The target is a TraR/DksA family transcriptional regulator from Nitrincola, or possibly one domain of it. The site is a mostly helical surface, with neighbouring loops, that mixes charged side chains with small hydrophobic patches.

Here is the target sequence: MVQSVRLSARSNVQEELKQIRQHLLDEKEALLQSSSQLPPSLELEISVCEQALCKCAEGCYGYCDSCGESIELNRLKADPLVRYCLACSSRYKIE

And here is the starting design, a 94-residue minibinder: SIKRALDVRAKMMKNVPDKPLADLLIDFLNKAKAAKTDDELEAAGKAFLDKFKAEVDAQGLSKDEKGVARHMLRTFRRMHRLTRDFIRAAAANN

Folding the sequences together gives this model.
Amino acid sequence: MVQSVRLSARSNVQEELKQIRQHLLDEKEALLQSSSQLPPSLELEISVCEQALCKCAEGCYGYCDSCGESIELNRLKADPLVRYCLACSSRYKIE
Amino acid sequence: SIKRALDVRAKMMKNVPDKPLADLLIDFLNKAKAAKTDDELEAAGKAFLDKFKAEVDAQGLSKDEKGVARHMLRTFRRMHRLTRDFIRAAAANN
């Protein structure tokens, strides 16, 4: 019972990250199916989605680009494109 | 399509733990999906920002929670800009 509770907590984090990855795939697909004219903000949004998906494929999604520590899950839920943990964001005034 | 992208983002926001703030952003995303003009989108955006600020002030958020709320606002700004640019691009082609 205790062991399964701890394993469930770790499984929940991995399942939530897997769900975020699927949302990024779905968003990229939706943006690519836009009309024939692509405003610059659409191209930028596709590019940042691709960057996050590359991190997923490399096994480094959800890690801070500055310090390498895990990014807080609630930050990733609010913005799956976040690159920095709370500590680094506060220290360097970056998002 | 942009409408489907807005639906995907609204689905993502259901996982944000602050349900009152998440519901406000989901409401904006749904209104942005329905908006046909710059004026409709701007009205939805203003209503969202006013309600979001009031809710943040009322909740008395911790530093960590304020950080999450700031990223929700970043999501709002990105989706608002994307939708606005799509509306303007569609208008320019007509």

Every structure and every change in binding we discuss comes from computation, with nothing measured. The binder approaches mainly through helices 1 and 4. Helix 1 runs along the target's H23, E27 and L31, while helix 4 reaches from the target's N74 and D79 across to E45, L42 and P39. Each mutant is made from the best design so far and compared with it.

We begin in helix 4 with F86M, and computed binding goes up. The phenylalanine has no consistent partner, whereas methionine settles against the target's P39 and L42. A flexible, unbranched side chain probably fits this hydrophobic patch more easily than a rigid ring. Although the binder's V16 loses touch with the target's A78, this mutant becomes the best design so far.

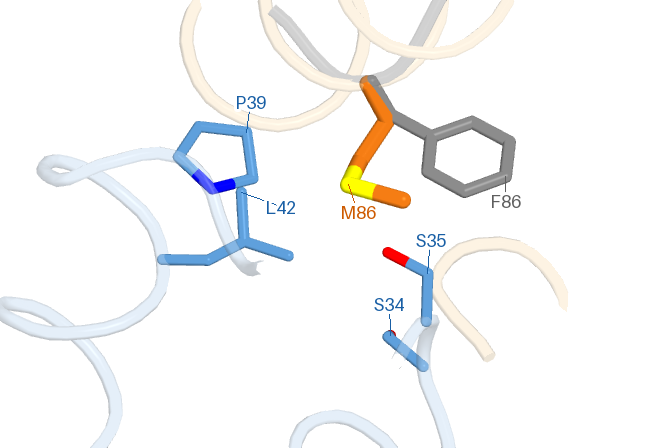
F86M beside the target's S34, S35, P39 and L42, with the old side chain in gray, the new one in orange and target residues in blue. In every panel, a dashed line is a polar contact in that particular model; the discussion ignores those that don't recur across predictions.

Next door, D85S sends computed binding down. Aspartate rests against the target's P39 and hydrogen-bonds to S41; serine keeps only the hydrogen bond. The binder's R81 gains a salt bridge to the target's E45, but its L82 slips off S41 and its M86 off L42. The smaller residue seems to loosen this end of the interface, so D85 stays.

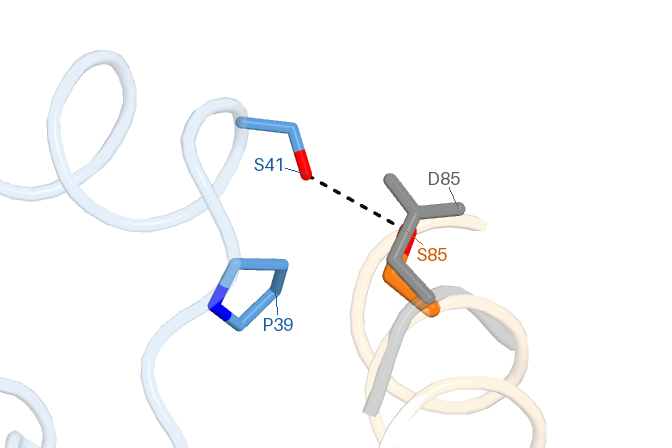
D85S with the target's P39 and S41.

With V68Q, near the other end of helix 4, computed binding falls sharply. Both valine and glutamine lie against the target's N74, so the local contact does not explain the drop. Farther off, the binder's I2 gains a backbone hydrogen bond to the target's S34, while its L82 leaves E45 and its M86 leaves L42. Perhaps the longer, polar side chain shifts how the whole helix sits.

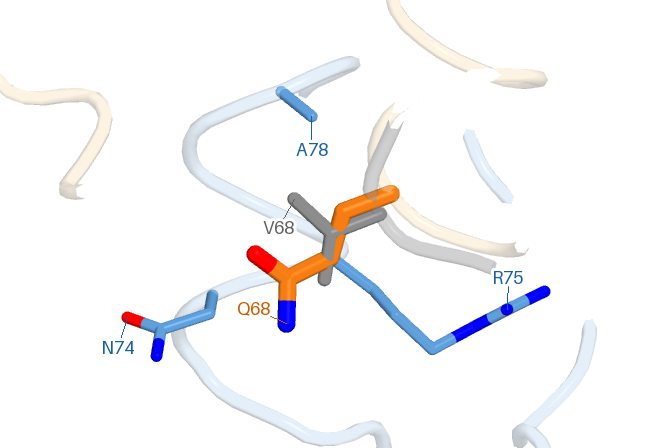
V68Q with the target's N74, R75 and A78.

In the loop after helix 1, P17S lowers computed binding. Proline leans on the target's N74, and serine hydrogen-bonds to it instead. Meanwhile the binder's R77 loses its salt bridge to the target's E95, and its L82 draws away from S41 and E45. Proline restricts the backbone, and that stiffness may be worth more than an exposed hydrogen bond.

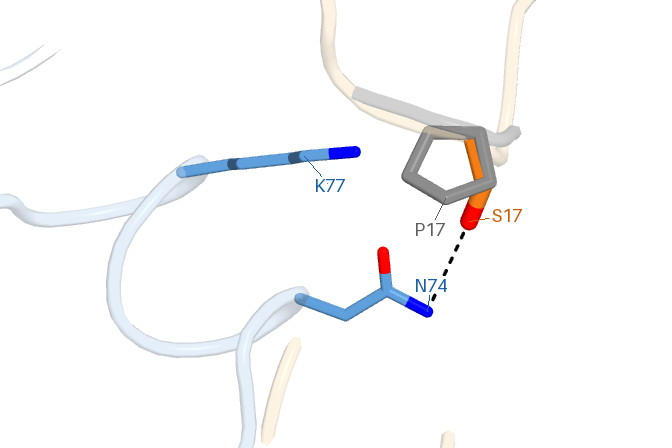
P17S with the target's N74 and K77.

Computed binding goes down with A5G, in helix 1. The alanine methyl group sits against the target's L31, while glycine only grazes A30 and L31. Glycine also tends to destabilize helices, so the edit may cost both contact and structure. The binder's V16 returns to the target's A78, but that does not compensate.

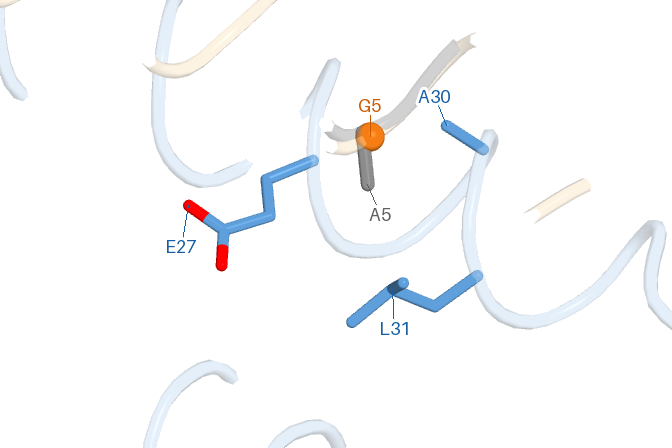
A5G with the target's E27, A30 and L31.

Back in helix 4, M86Y brings computed binding down. Tyrosine gives up methionine's hold on the target's P39 and L42 and merely brushes S34. The binder's V16 regains A78, but its S1 loses a backbone hydrogen bond to A30 and its R77 loses the bridge to E95. Neither phenylalanine nor tyrosine engages the patch, which suggests that shape matters here as well as hydrophobicity.

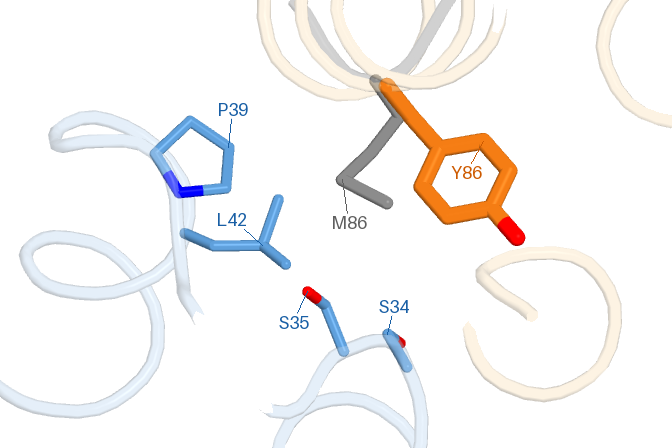
M86Y with the target's S34, S35, P39 and L42.

For M12L, computed binding goes down. In the best design so far, this methionine touches the target's I20, H23 and P80; leucine keeps H23 and P80 but misses I20. Nearby, the binder's K11 comes off H23, while its R9 picks up H23 and its V16 picks up A78. Leucine is similarly hydrophobic but shorter and branched, so reach is the likely difference.

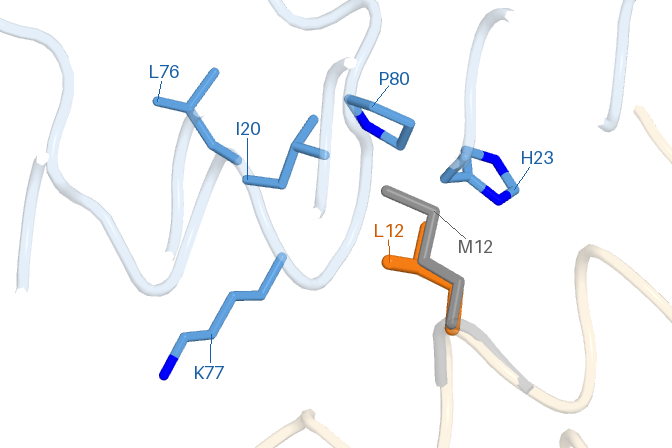
M12L with the target's I20, H23, L76, K77 and P80.

The edit I2V leaves computed binding about the same. Isoleucine only skims the target's L31 and S34, and valine skims those and L42. With so little contact, a methylene group more or less appears unimportant, and we keep isoleucine.

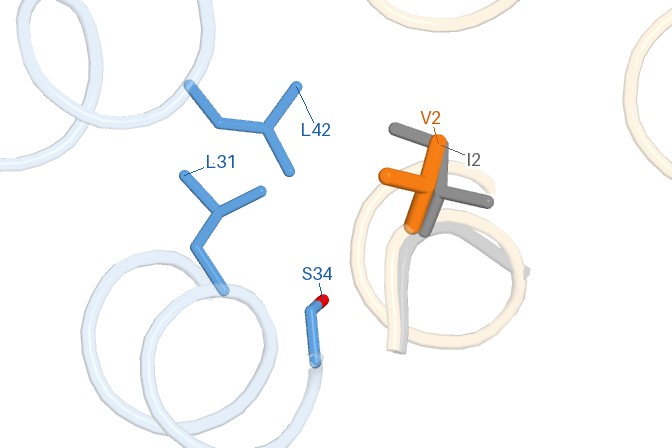
I2V with the target's L31, S34 and L42.

Now take H71M, in helix 4: computed binding goes up. Histidine hydrogen-bonds to the target's R75 and D79 and lies against D79, V82 and E95. Methionine cannot keep those hydrogen bonds, but it nestles among the target's R75, A78, D79, V82 and E95. The binder's G67 gains a backbone hydrogen bond to R75 and its V16 regains A78, although its R74 loses a salt bridge to E95.

Charged residues have nonpolar carbons too, and methionine may fit against these better than histidine does. This mutant, carrying both F86M and H71M, is now the best design so far.

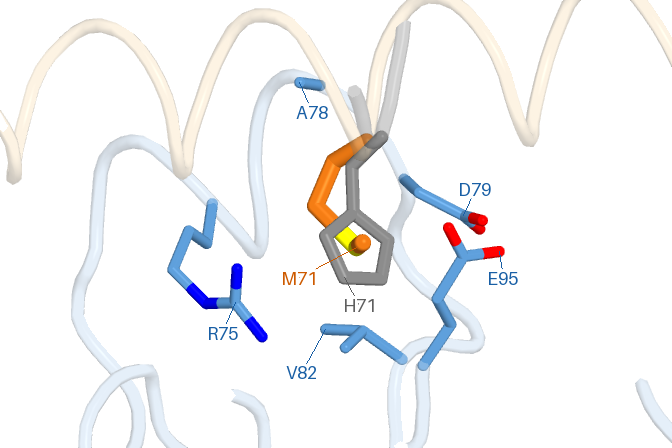
H71M with the target's R75, A78, D79, V82 and E95.

With R81K, computed binding holds roughly steady. Arginine and lysine are both positive, and each makes only glancing contact with the target's S41. The binder's R70 also moves away from the like-charged R75 of the target, with no evident benefit. R81 remains.

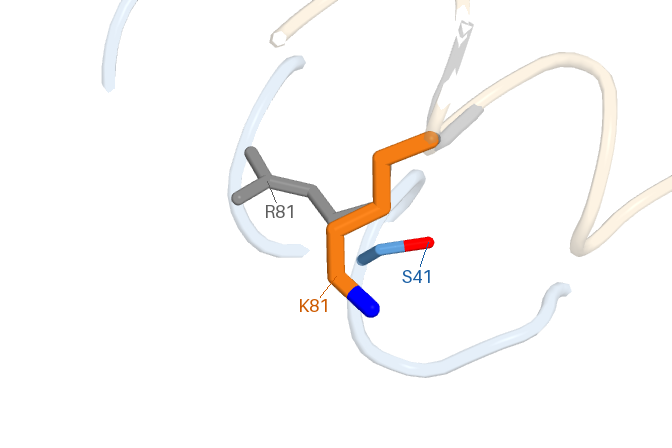
R81K with the target's S41.

The opposite swap at another position, K63R, makes little difference to computed binding. Lysine hardly reaches the target's L86 and S90, while arginine does lie against L86. An added contact at the rim apparently counts for little, and the edit is not carried forward.

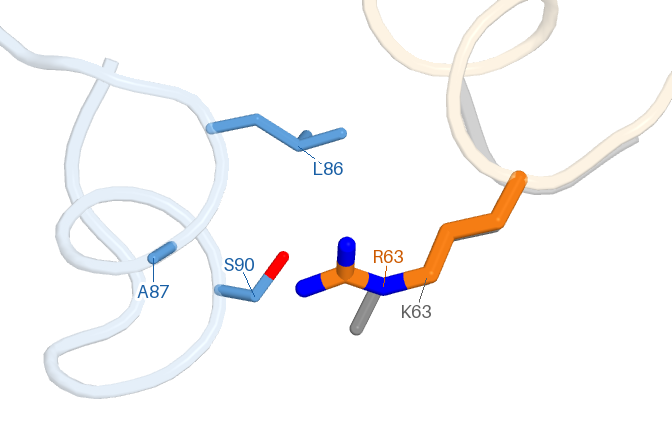
K63R with the target's L86, A87 and S90.

At R9N, in helix 1, computed binding drops steeply. Arginine forms salt bridges with the target's E27 and E45 and lies along E27 and P80. The mutant cannot be placed reliably on the target, so we have no new contacts to read. Asparagine is short and neutral, and presumably cannot span or balance that acidic pair.

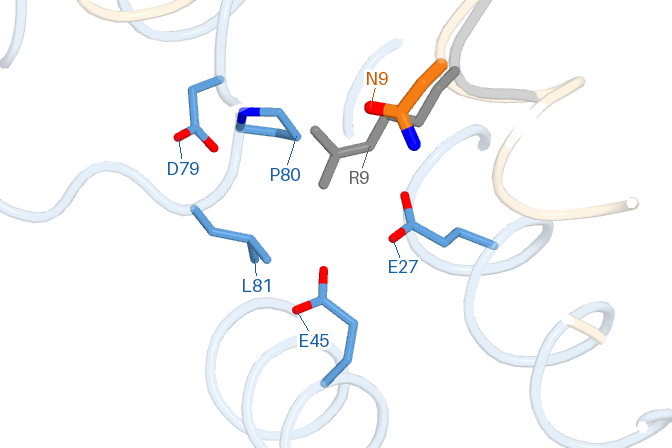
R9N laid onto the earlier design's pose, with the target's E27, E45, D79, P80 and L81.

The edit T75R takes computed binding down. The binder's threonine hydrogen-bonds to the backbone of the target's A78; arginine instead lies against D79 and forms salt bridges with it and with E45. But the binder's R9 loses its own bridge to E45, and its M71 leaves A78. The new arginine may be competing for an acid that already has partners.

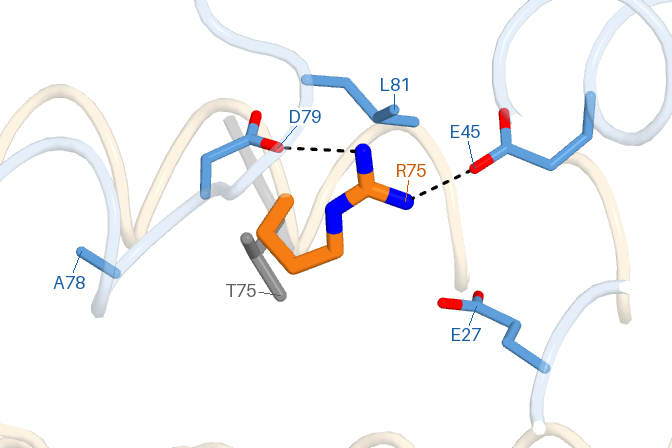
T75R with the target's E27, E45, A78, D79 and L81.

Computed binding goes down for K11I. Lysine lies against the target's H23, which isoleucine scarcely reaches. The binder's R70 moves away from the target's R75, without rescuing the mutant. Lysine's long, flexible chain probably meets the histidine ring better than a short, branched one, which is also less suited to a helix.

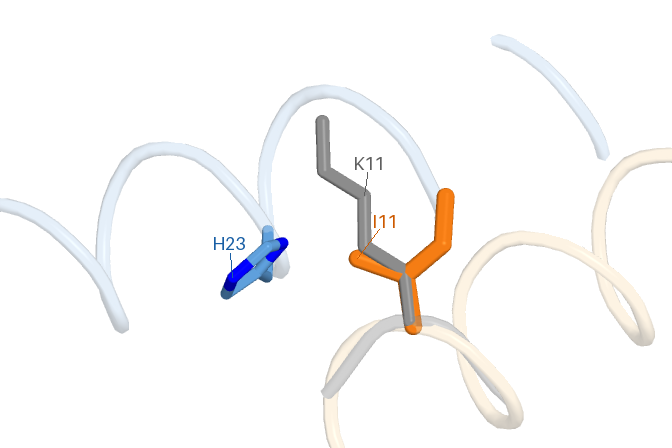
K11I with the target's H23.

When we make R77Y, in helix 4, computed binding goes down by a wide margin. The binder's arginine forms a salt bridge with the target's E95, and with tyrosine the modelled complex becomes too uncertain to interpret. Losing the charge is a plausible cause, especially since the binder's R74 no longer pairs with E95, though the ring's bulk could also contribute.

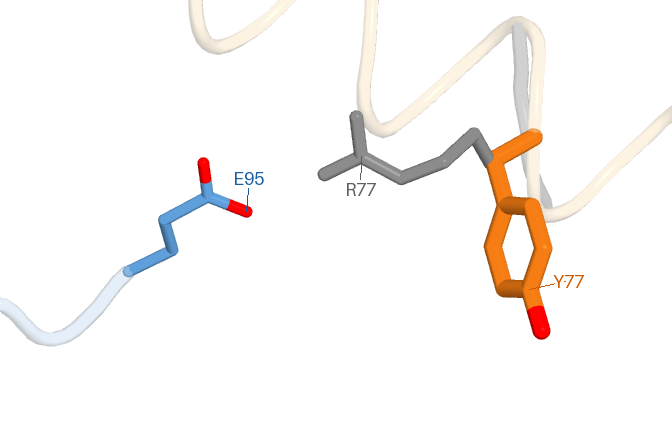
R77Y laid onto the earlier design's pose, with the target's E95.

For V16T, in the binder's loop, computed binding is essentially unchanged. Threonine has nearly valine's shape, keeps its contacts with the target's K77 and A78, and adds a hydrogen bond to the K77 backbone. That bond may only repay the cost of taking a hydroxyl out of water. We stay with valine.

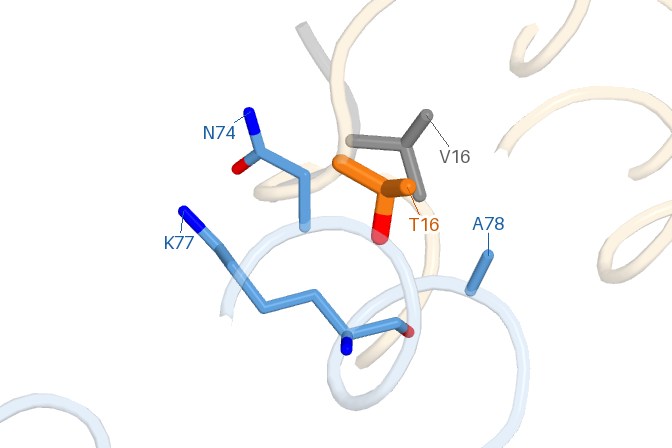
V16T with the target's N74, K77 and A78.

Returning to helix 1, R9L sends computed binding far down. Again no dependable arrangement of the complex emerges. Leucine might in principle cover the target's P80, but it cannot replace arginine's salt bridges to E27 and E45. Since polar and hydrophobic replacements both fare badly, this position seems to need length and positive charge.

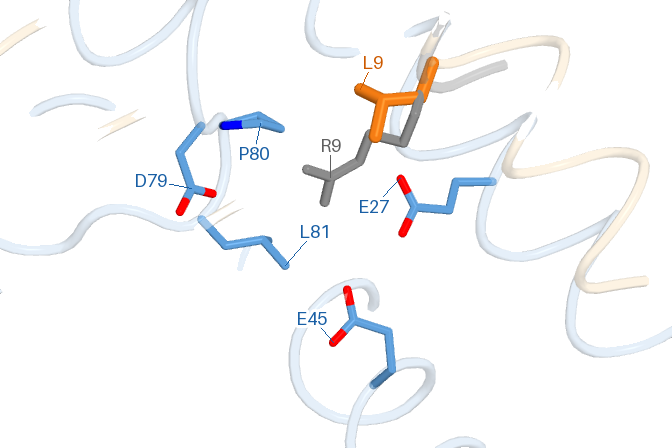
R9L laid onto the earlier design's pose, with the target's E27, E45, D79, P80 and L81.

With L82F, computed binding goes down heavily. The binder's leucine fits against the target's S41, L42 and E45; phenylalanine keeps L42 and E45 but trades S41 for L31. Elsewhere, the binder's R9 loses both its bridge to E45 and its contact with P80, and its G67 loses the hydrogen bond to the target's R75. The larger ring may be wedging the surfaces apart.

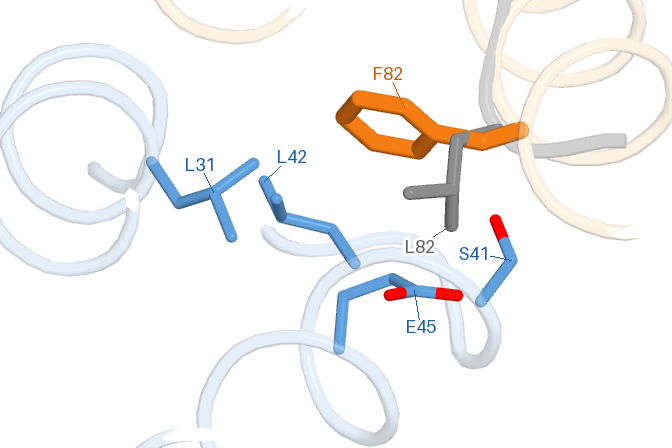
L82F with the target's L31, S41, L42 and E45.

The edit V8P produces a large fall in computed binding. Valine sits against the target's H23, D26 and E27, whereas the mutant's position on the target is unresolved. Proline lacks the backbone NH that a helix needs, so it probably distorts helix 1 right beside the binder's R9.

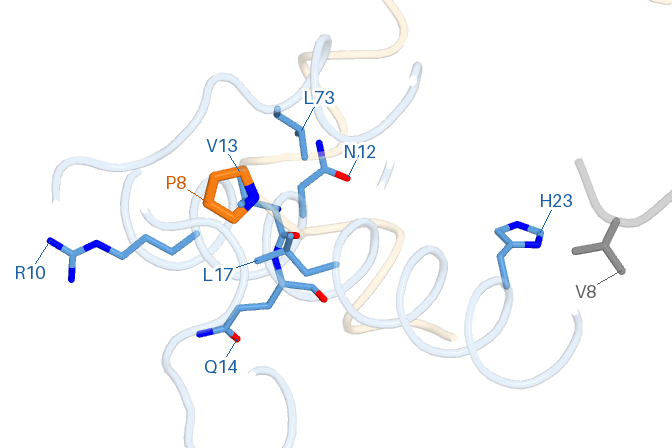
V8P laid onto the earlier design's pose, with the target's R10, N12, V13, Q14, L17, H23 and L73.

The best design overall therefore carries F86M and H71M. Its computed binding is far above that of the starting design, and its interface is predicted with confidence.

Here is its sequence: SIKRALDVRAKMMKNVPDKPLADLLIDFLNKAKAAKTDDELEAAGKAFLDKFKAEVDAQGLSKDEKGVARMMLRTFRRMHRLTRDMIRAAAANN

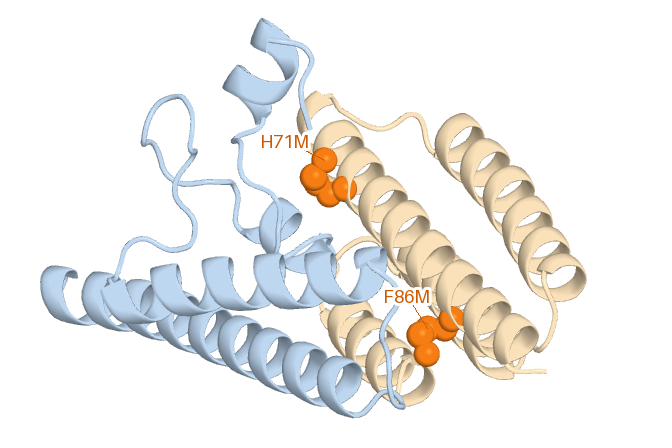
The whole final complex, with the target in pale blue, the binder in pale orange and the side chains that differ from the start as orange spheres.

So what does this target want from a binder? The predictions favor long, positive side chains facing its acids: the binder's R9 for E27 and E45, and its R77 for E95. The binder's R74 and R78 also pair with D79 and E45, though neither is tested here. Flexible methionines are favored at binder position 86 against P39 and L42, at 71 beside the target's A78 and V82, and at 12 by H23 and P80.

Around these, the predictions favor keeping the binder's compact A5, V8, V68, T75 and L82, along with K11, P17 and D85. Binder positions 2, 16, 63 and 81 tolerate the conservative swaps tried. They argue against aromatic rings at binder positions 77, 82 and 86, a long polar side chain at 68, an extra arginine at 75, and glycine or proline on the contact face of helix 1. Above all, they favor side chains that fit their own patch while leaving the neighbouring contacts in place.